Designing a nanobody against a relaxase/mobilization nuclease domain-containing protein

The target, a relaxase/mobilization nuclease domain-containing protein from Eubacteriales: MAVNKTINKRTNTHGAMRNCIEYVLRQDKTSELLTYVTGPYCHNEINYDLVYRTFLEEKKMWNKDTGRMYAHNIISWHKDEQITPEQAFEFGKEFAENWFSGFQTLVAVHKDKDHIHCHLVTNSVSYEDGRK

The starting nanobody (VHH): QVQLQESGGGSVQPGGSLTLSCAASGYTEEKGMAGWFRQAPGKENEGVAAISASGGLATYADSVKGRFTISRDNAKDTVYLRMNSLKPEDTAIYYCASRARNYVTGRISTYWGQGTQVTVSS

In silico complex, binder last:
């Protein structure tokens, strides 16, 4: 049974956003990294600097570079649930497209010894209309 | 326009069970994920469970893991939340939500039900 947890940080800054994106994209956390970014950017290359810059540019474009900078959700499966990293990745993409529609979301799957984790890092400003 | 109607709410004692239903009508769009959310008095809206468009995969809030089960019957356009081992902390208004993709524009919209009250008390 998959569990979705929202990671709540008391301080949600540009630096925290950068560190979260870098952590989620760190290849040394898993044996294989499945990554995707929803929305119109990062189609050809996904790395933490590019994702971070596109998150920032969206905030600048809409002049909403204050308050909460991002949201971080983790969907986790225990290894005994017999789900593949590819299945977790497809579910994570579907989840982001459905529940975070209009907001750029980084989707990355990490596998550790006992669990598969699907990380979702979502921009606080919509690329569609600048809503928060 | 999609309309969602929740049913199955009510009052039960701790340890009891309820099954919520969310019947959808007016679908002219591609169905997406569905989910259940709840709002207790004085608290923010909480995601309880979500299910894939196909019904093949689901995720749950940690607070309801092992007690609640989301399912859907796409032939009947209905989403269910089976709630077992209910606790007073589960007392809330429960809302179903459905995402749908417009066939023409490609936009995904969220549709909400009116809510159904679940009360768990001695």
């Amino acid at each position: 049974m998959a569990v979705n947890k929202t990671i709540n940080k008391r301080t949600n800054t540009h630096g925290a956003m950068r560190n979260c994106i870098e952590y989620v994209l760190r290849q040394d956390k898993t044996s294989e990294l499945l990554t995707y970014v929803t929305g119109p950017y990062c189609h050809n290359e996904i790395n933490y600097d590019l994702v971070y810059r596109t998150f920032l540019e969206e905030k600048k474009m809409w002049n909403k570079d204050t308050g909460r900078m991002y949201a971080h959700n983790i969907i986790s499966w225990h290894k005994d649930e017999q789900i593949t990293p590819e299945q977790a990745f497809e579910f994570g993409k579907e989840f982001a497209e459905n529940w975070f529609s209009g907001f750029q979301t980084l989707v990355a799957v990490h596998k550790d010894k006992d669990h598969i984790h699907c990380h979702l890092v979502t921009n606080s400003v919509s690329y569609e209309d600048g809503r928060k | 326009q999609v309309q969602l109607q929740e049913s199955g709410g009510g009052s039960v004692q701790p340890g009891g069970s309820l099954t919520l239903s969310c019947a959808a009508s007016g679908y002219t769009e591609e169905k997406g994920m569905a989910g259940w959310f709840r709002q207790a008095p004085g608290k923010e809206n909480e995601g309880v469970a979500a299910i894939s468009a196909s019904g093949g995969l689901a995720t749950y809030a940690d607070s309801v893991k092992g007690r609640f089960t989301i399912s859907r019957d796409n032939a009947k356009d209905t989403v269910y939340l089976r709630m077992n081992s209910l606790k007073p902390e589960d007392t809330a208004i429960y809302y179903c939500a459905s995402r749908a993709r417009n066939y023409v524009t490609g936009r995904i919209s969220t549709y909400w039900g009116q809510g159904t009250q679940v009360t768990v008390s001695s």

The site has two main parts. A target helix presents aromatic Phe91, Phe95 and Trp99 beside polar Glu94, Glu97 and Asn98, and all three of the binder's CDR loops meet it. Nearby, the target's N-terminal strand pairs with the binder's backbone at Tyr60. Numbering is sequential along each chain and follows no antibody scheme.

Every structure and binding effect described here is computed, not measured. Each round alters the running best, initially the starting design.

1. T59Y is predicted to impair binding greatly. The binder's Thr59, in CDR2, hydrogen-bonds to the target backbone at Ala2 and Asn4 and rests against target Ala2, Phe91 and Phe95. The variant cannot be placed reliably, but tyrosine probably carries its hydroxyl too far out to keep those bonds.

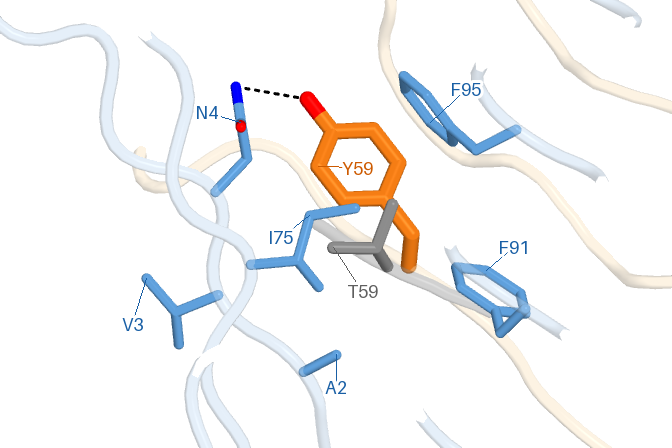
T59Y is shown with the old side chain in gray, the new in orange, and target residues including Ala2, Asn4, Phe91 and Phe95 in blue. Only one of the repeated predictions is pictured each time, with dashes for its possible hydrogen bonds; some don't hold up in repeat predictions, and the text doesn't count them.

2. G35L+T59L+R99H comes out behind in the prediction. In the starting binder, Gly35 of CDR1 grazes target Trp99, and Arg99 of CDR3 lies against target Asn98. Leucine cannot make the side-chain hydrogen bonds of binder Thr59, a plausible cost, though with three swaps and an uncertain structure the blame cannot be assigned.

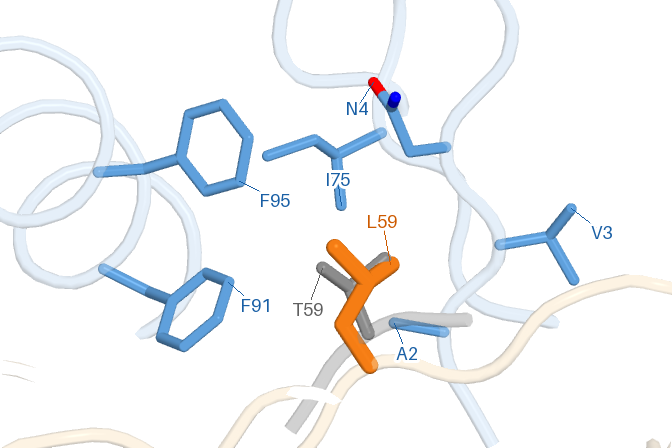
T59L is shown among target Ala2, Asn4, Ile75, Phe91 and Phe95.

3. With M33F+S52Y, the modelled interaction gets much weaker. The binder's Met33, in CDR1, spreads across target Phe91, Glu94, Phe95, Asn98 and Trp99, while its Ser52, in CDR2, meets Phe91. Two rigid rings may crowd a surface that accommodates a flexible chain and a small one, although no dependable model confirms this.

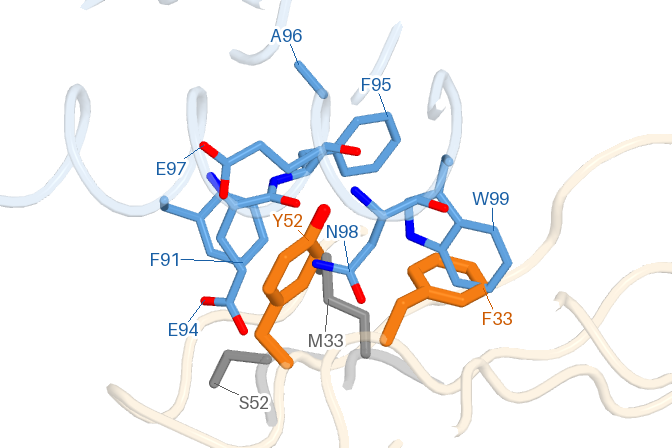
M33F+S52Y is overlaid on the earlier pose, beside target Phe91, Glu94, Phe95 and Trp99.

4. M33V+G35Y is expected to hurt binding. Both swaps lie in CDR1: valine lacks methionine's reach along the target helix, and tyrosine adds a large ring where glycine sits near target Trp99. Either could be responsible, and the new contacts are unresolved.

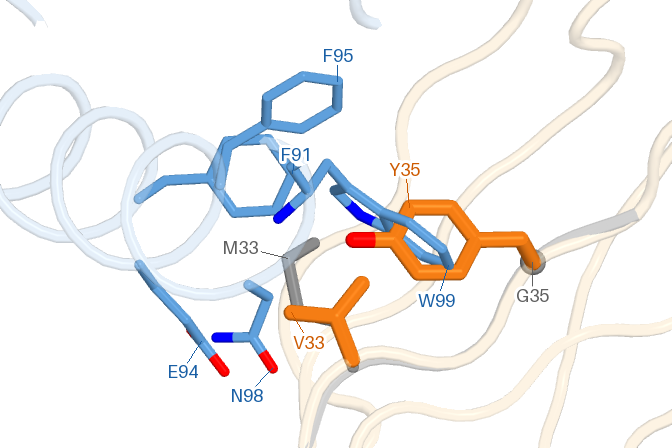
M33V+G35Y is laid onto the earlier pose, with target Phe91, Phe95, Asn98 and Trp99.

5. S52E+R107L falls far behind in the prediction. The first swap brings a charge to a position against target Phe91, and the second removes the salt bridge from Arg107, in the binder's CDR3, to target Glu128. Both are plausible penalties, but the variant has no trustworthy placement.

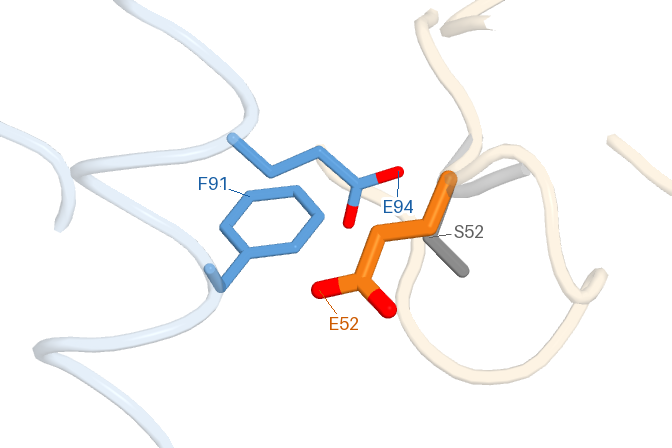
S52E is superimposed on the earlier pose, near target Phe91 and Glu94.

6. M33L alone is predicted to impair binding severely. Leucine is hydrophobic and close to methionine in size, but it branches. Its contacts cannot be established, yet the result suggests that lying across target Phe91, Phe95 and their neighbours depends on methionine's slender, flexible shape.

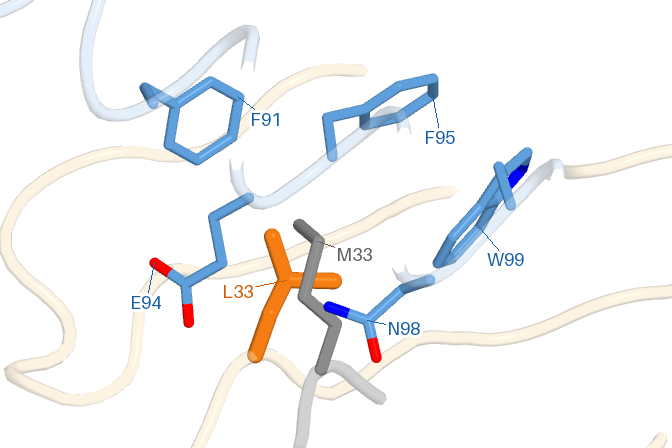
M33L is shown with target Phe91, Glu94, Phe95, Asn98 and Trp99.

7. T59F makes the modelled interaction much weaker. Phenylalanine has no hydroxyl for the target backbone at Ala2 and Asn4, and no clear binding arrangement emerges. Since tyrosine fares similarly, a ring seems too bulky for this junction of strand and helix, despite the aromatic neighbours.

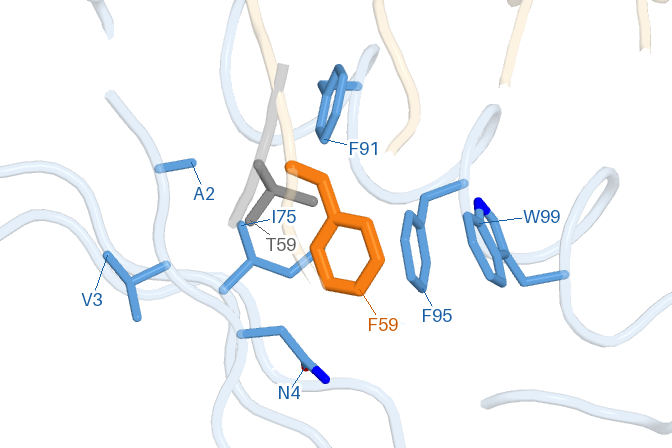
T59F appears among target Ala2, Asn4, Ile75, Phe91, Phe95 and Trp99.

8. R107H is expected to hurt binding. Histidine is shorter than arginine and mostly uncharged at neutral pH, so it is unlikely to sustain the salt bridge to target Glu128. This remains an inference, as the variant's position on the target is uncertain.

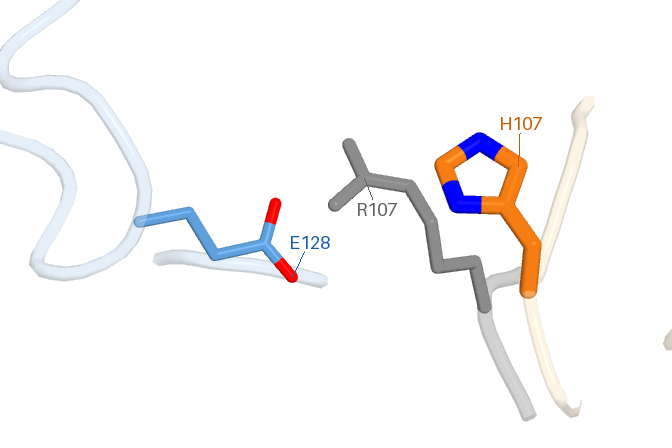
R107H is overlaid on the earlier pose, with target Glu128.

9. A50W+S52L+T59E comes out far behind in the prediction. The binder's Ala50 only brushes target Phe95 and Trp99, but a light contact need not mean room for tryptophan. All three swaps enlarge CDR2 side chains facing the aromatic patch, and one adds charge. Crowding is a reasonable guess in the absence of a reliable complex.

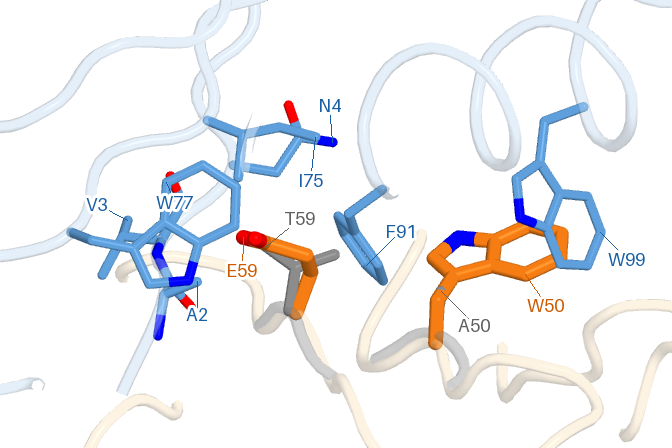
A50W+T59E is laid onto the earlier pose, among target Ala2, Asn4, Trp77, Phe91 and Trp99.

10. A53R is predicted to impair binding sharply. In CDR2, Ala53 hydrogen-bonds through its backbone to target Glu94. Arginine could in principle pair with that carboxylate, but the variant finds no convincing fit. A nearby opposite charge does not guarantee a salt bridge.

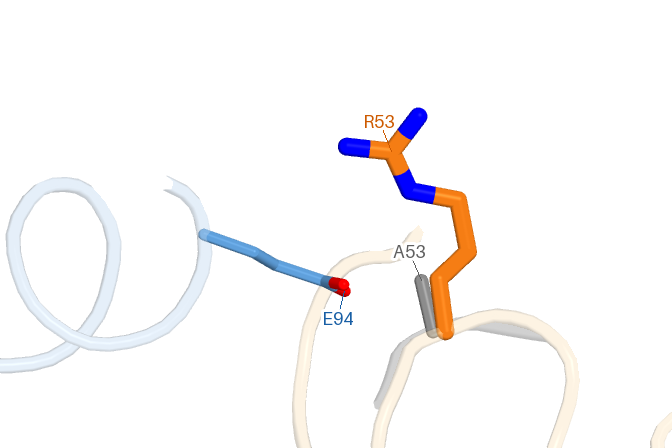
A53R is shown beside target Glu94.

11. With A53Y, the modelled interaction again gets much weaker. The original bond to target Glu94 uses the binder's backbone, so it does not directly explain the loss, and the new contacts are unknown. Arginine and tyrosine are both large, which points to limited room or a disturbed loop.

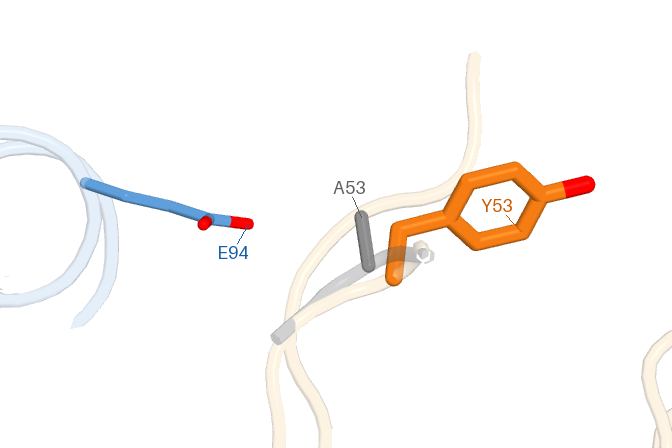
A53Y is superimposed on the earlier pose, next to target Glu94.

12. R101A comes out behind in the prediction. Arg101, in the binder's CDR3, makes only glancing contact with target Glu97, and the variant cannot be positioned with confidence. The contacts explain little, though longer-range attraction to the acidic helix may be lost.

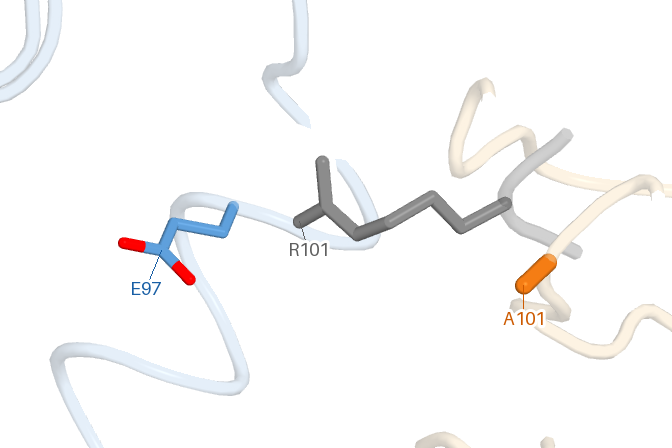
R101A is shown near target Glu97.

13. S52D+T59I+R107S is expected to hurt binding badly. Isoleucine keeps threonine's branching but lacks the hydroxyl that bonds to the target strand. Aspartate brings charge toward target Phe91, and serine cannot form the salt bridge to target Glu128. These possible costs cannot be separated, and the bound geometry is unsettled.

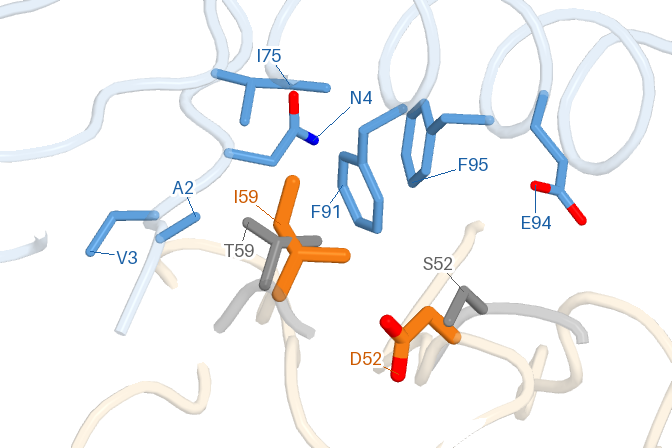
S52D+T59I appears with target Ala2, Asn4, Phe91, Glu94 and Phe95.

14. A34D+S52R+R107Q is predicted to impair binding. Ala34, in the binder's CDR1, hardly reaches target Trp99. The swaps put charges near that ring and target Phe91 while removing the charge that pairs with target Glu128. Any of these might matter, and no firm structure is available. The starting design remains the running best.

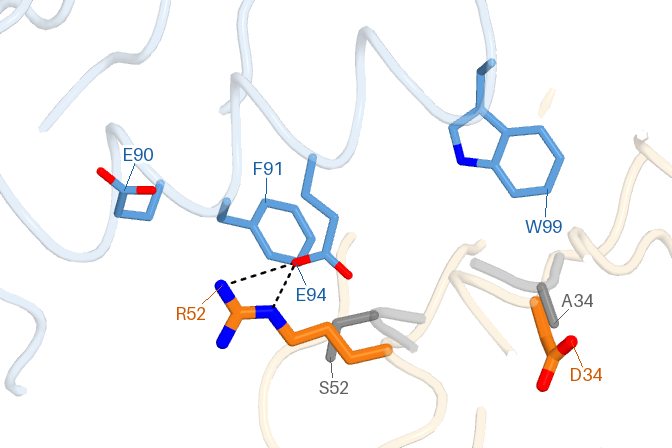
A34D+S52R is shown with target Glu90, Phe91, Glu94 and Trp99.

15. G35S is predicted to improve binding greatly. Where glycine merely skims target Trp99, serine packs against it and hydrogen-bonds to both Trp99 and neighbouring Asn98. A small polar side chain apparently fills the available space and finds partners there. The surroundings adjust: binder Met33 moves its backbone hydrogen bond from target Asn98 to Glu94 and leaves Trp99, while binder Ala53 loses its bond to Glu94. This variant becomes the running best.

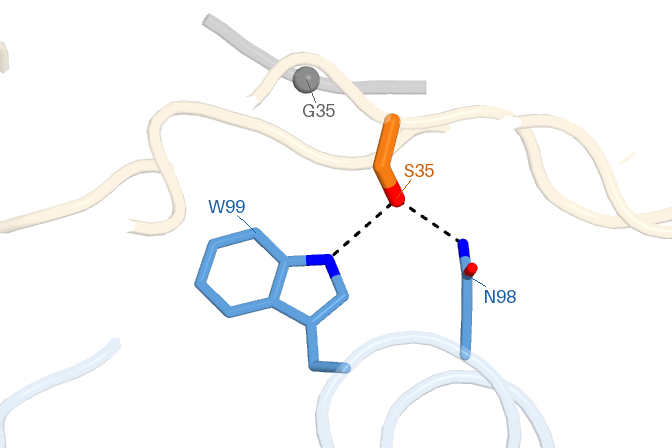
G35S is shown beside target Asn98 and Trp99.

16. R99E, added to the Ser35 design, makes the modelled interaction weaker. The binder's Arg99 lies against target Glu97 and Asn98. Glutamate keeps the Asn98 contact and gains a hydrogen bond to its backbone, but leaves Glu97 and sits close to the negative charge of target Glu94. Binder Met33 also loses its backbone bond to Glu94. Repulsion probably outweighs the new bond, and the swap is dropped.

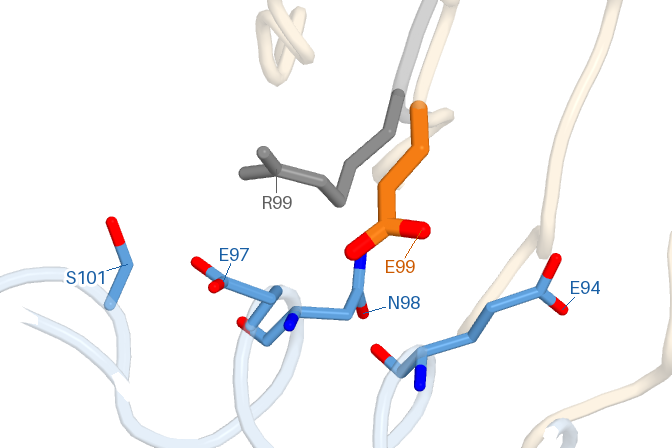
R99E appears among target Glu94, Glu97, Asn98 and Ser101.

17. A97K+R99L comes out ahead in the prediction. In CDR3 of the running best, Ala97 scarcely meets target Asn98. Lysine packs against that residue and hydrogen-bonds to its backbone and to target Ser101. Binder Leu99 preserves arginine's contacts with target Glu97 and Asn98, suggesting that this packing needs no positive charge. Elsewhere, binder Ile108 reaches Glu97 and binder Met33 regains its backbone bond to Asn98, while binder Ser35 loses its bond to target Trp99. Neither swap is tested alone, and both are carried forward.

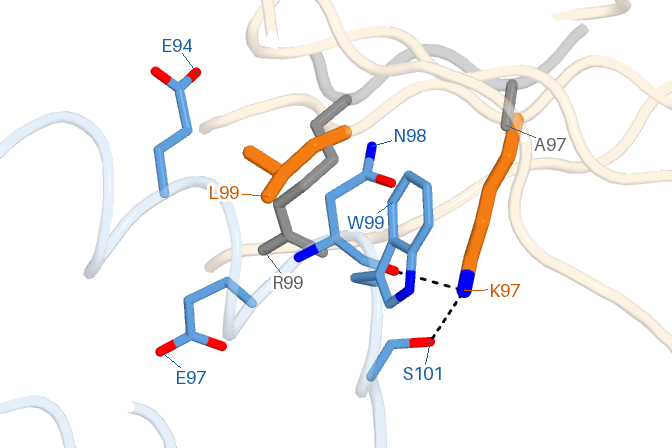
A97K+R99L is shown with target Glu94, Glu97, Asn98, Trp99 and Ser101.

18. G32R+L57F+T110N is expected to help binding. In CDR1, Arg32 turns glycine's faint contact with target Glu94 into packing and a salt bridge. In CDR2, Phe57 keeps leucine's contacts with target Ile83 and Phe91 and extends to Gln87. In CDR3, threonine only grazes target Glu97 and Ser101, whereas Asn110 hydrogen-bonds to the Glu97 backbone and to target Asn98. Binder Leu99 also gains contact with Glu94, though binder Met33 loses its backbone bond to Asn98 and binder Lys65 leaves target Met1. The three swaps share the credit and are kept.

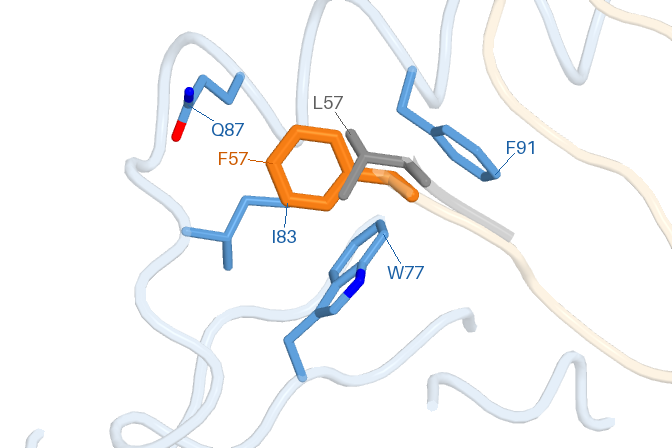
L57F is shown among target Trp77, Ile83, Gln87 and Phe91.

The best design overall carries G32R+G35S+L57F+A97K+R99L+T110N. It comes out far ahead of the start in the prediction, with a confidently modelled interface.

Its sequence: QVQLQESGGGSVQPGGSLTLSCAASGYTEEKRMASWFRQAPGKENEGVAAISASGGFATYADSVKGRFTISRDNAKDTVYLRMNSLKPEDTAIYYCKSLARNYVTGRISNYWGQGTQVTVSS

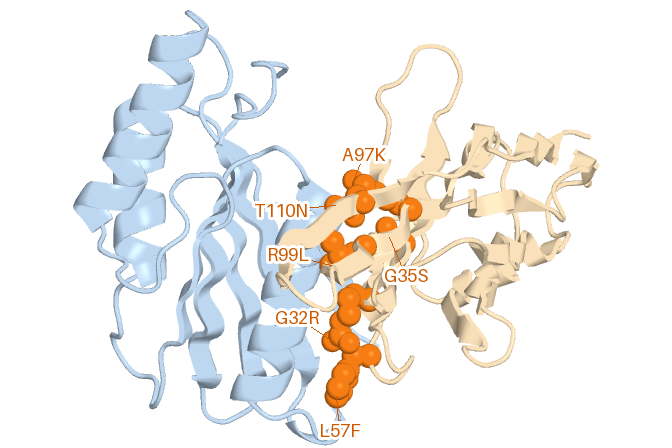
The whole final complex shows the target in pale blue and the binder in pale orange, with side chains that differ from the start as orange spheres.

Against the target's aromatic patch and N-terminal strand, the predictions favor a close fit. The binder does best with flexible Met33 across the helix, small Ala50 and Ser52 against the rings, and Thr59 bonding to the strand, flanked by backbone pairing from Ala58 and Tyr60. A small hydroxyl-bearing side chain at binder position 35, beside target Asn98 and Trp99, gives the clearest gain. Binder rings are accommodated at Phe37, against target Trp99, and at Phe57, against target Ile83 and Phe91.

Along the polar side of the helix, the predictions favor complementary charge and hydrogen bonding: binder Arg32 opposite target Glu94, binder Lys97 and Asn110 around target Asn98, and neutral packing from binder Leu99. The evidence for these, as for Phe57, comes from combined swaps.

In the binder, the predictions argue against rings at position 59, leucine at 33, large side chains at 53, negative charge at 99, and giving up Arg101 or Arg107. Bulk at 35 and bulk or charge at 52 also look unfavorable, though they are seen only alongside other swaps.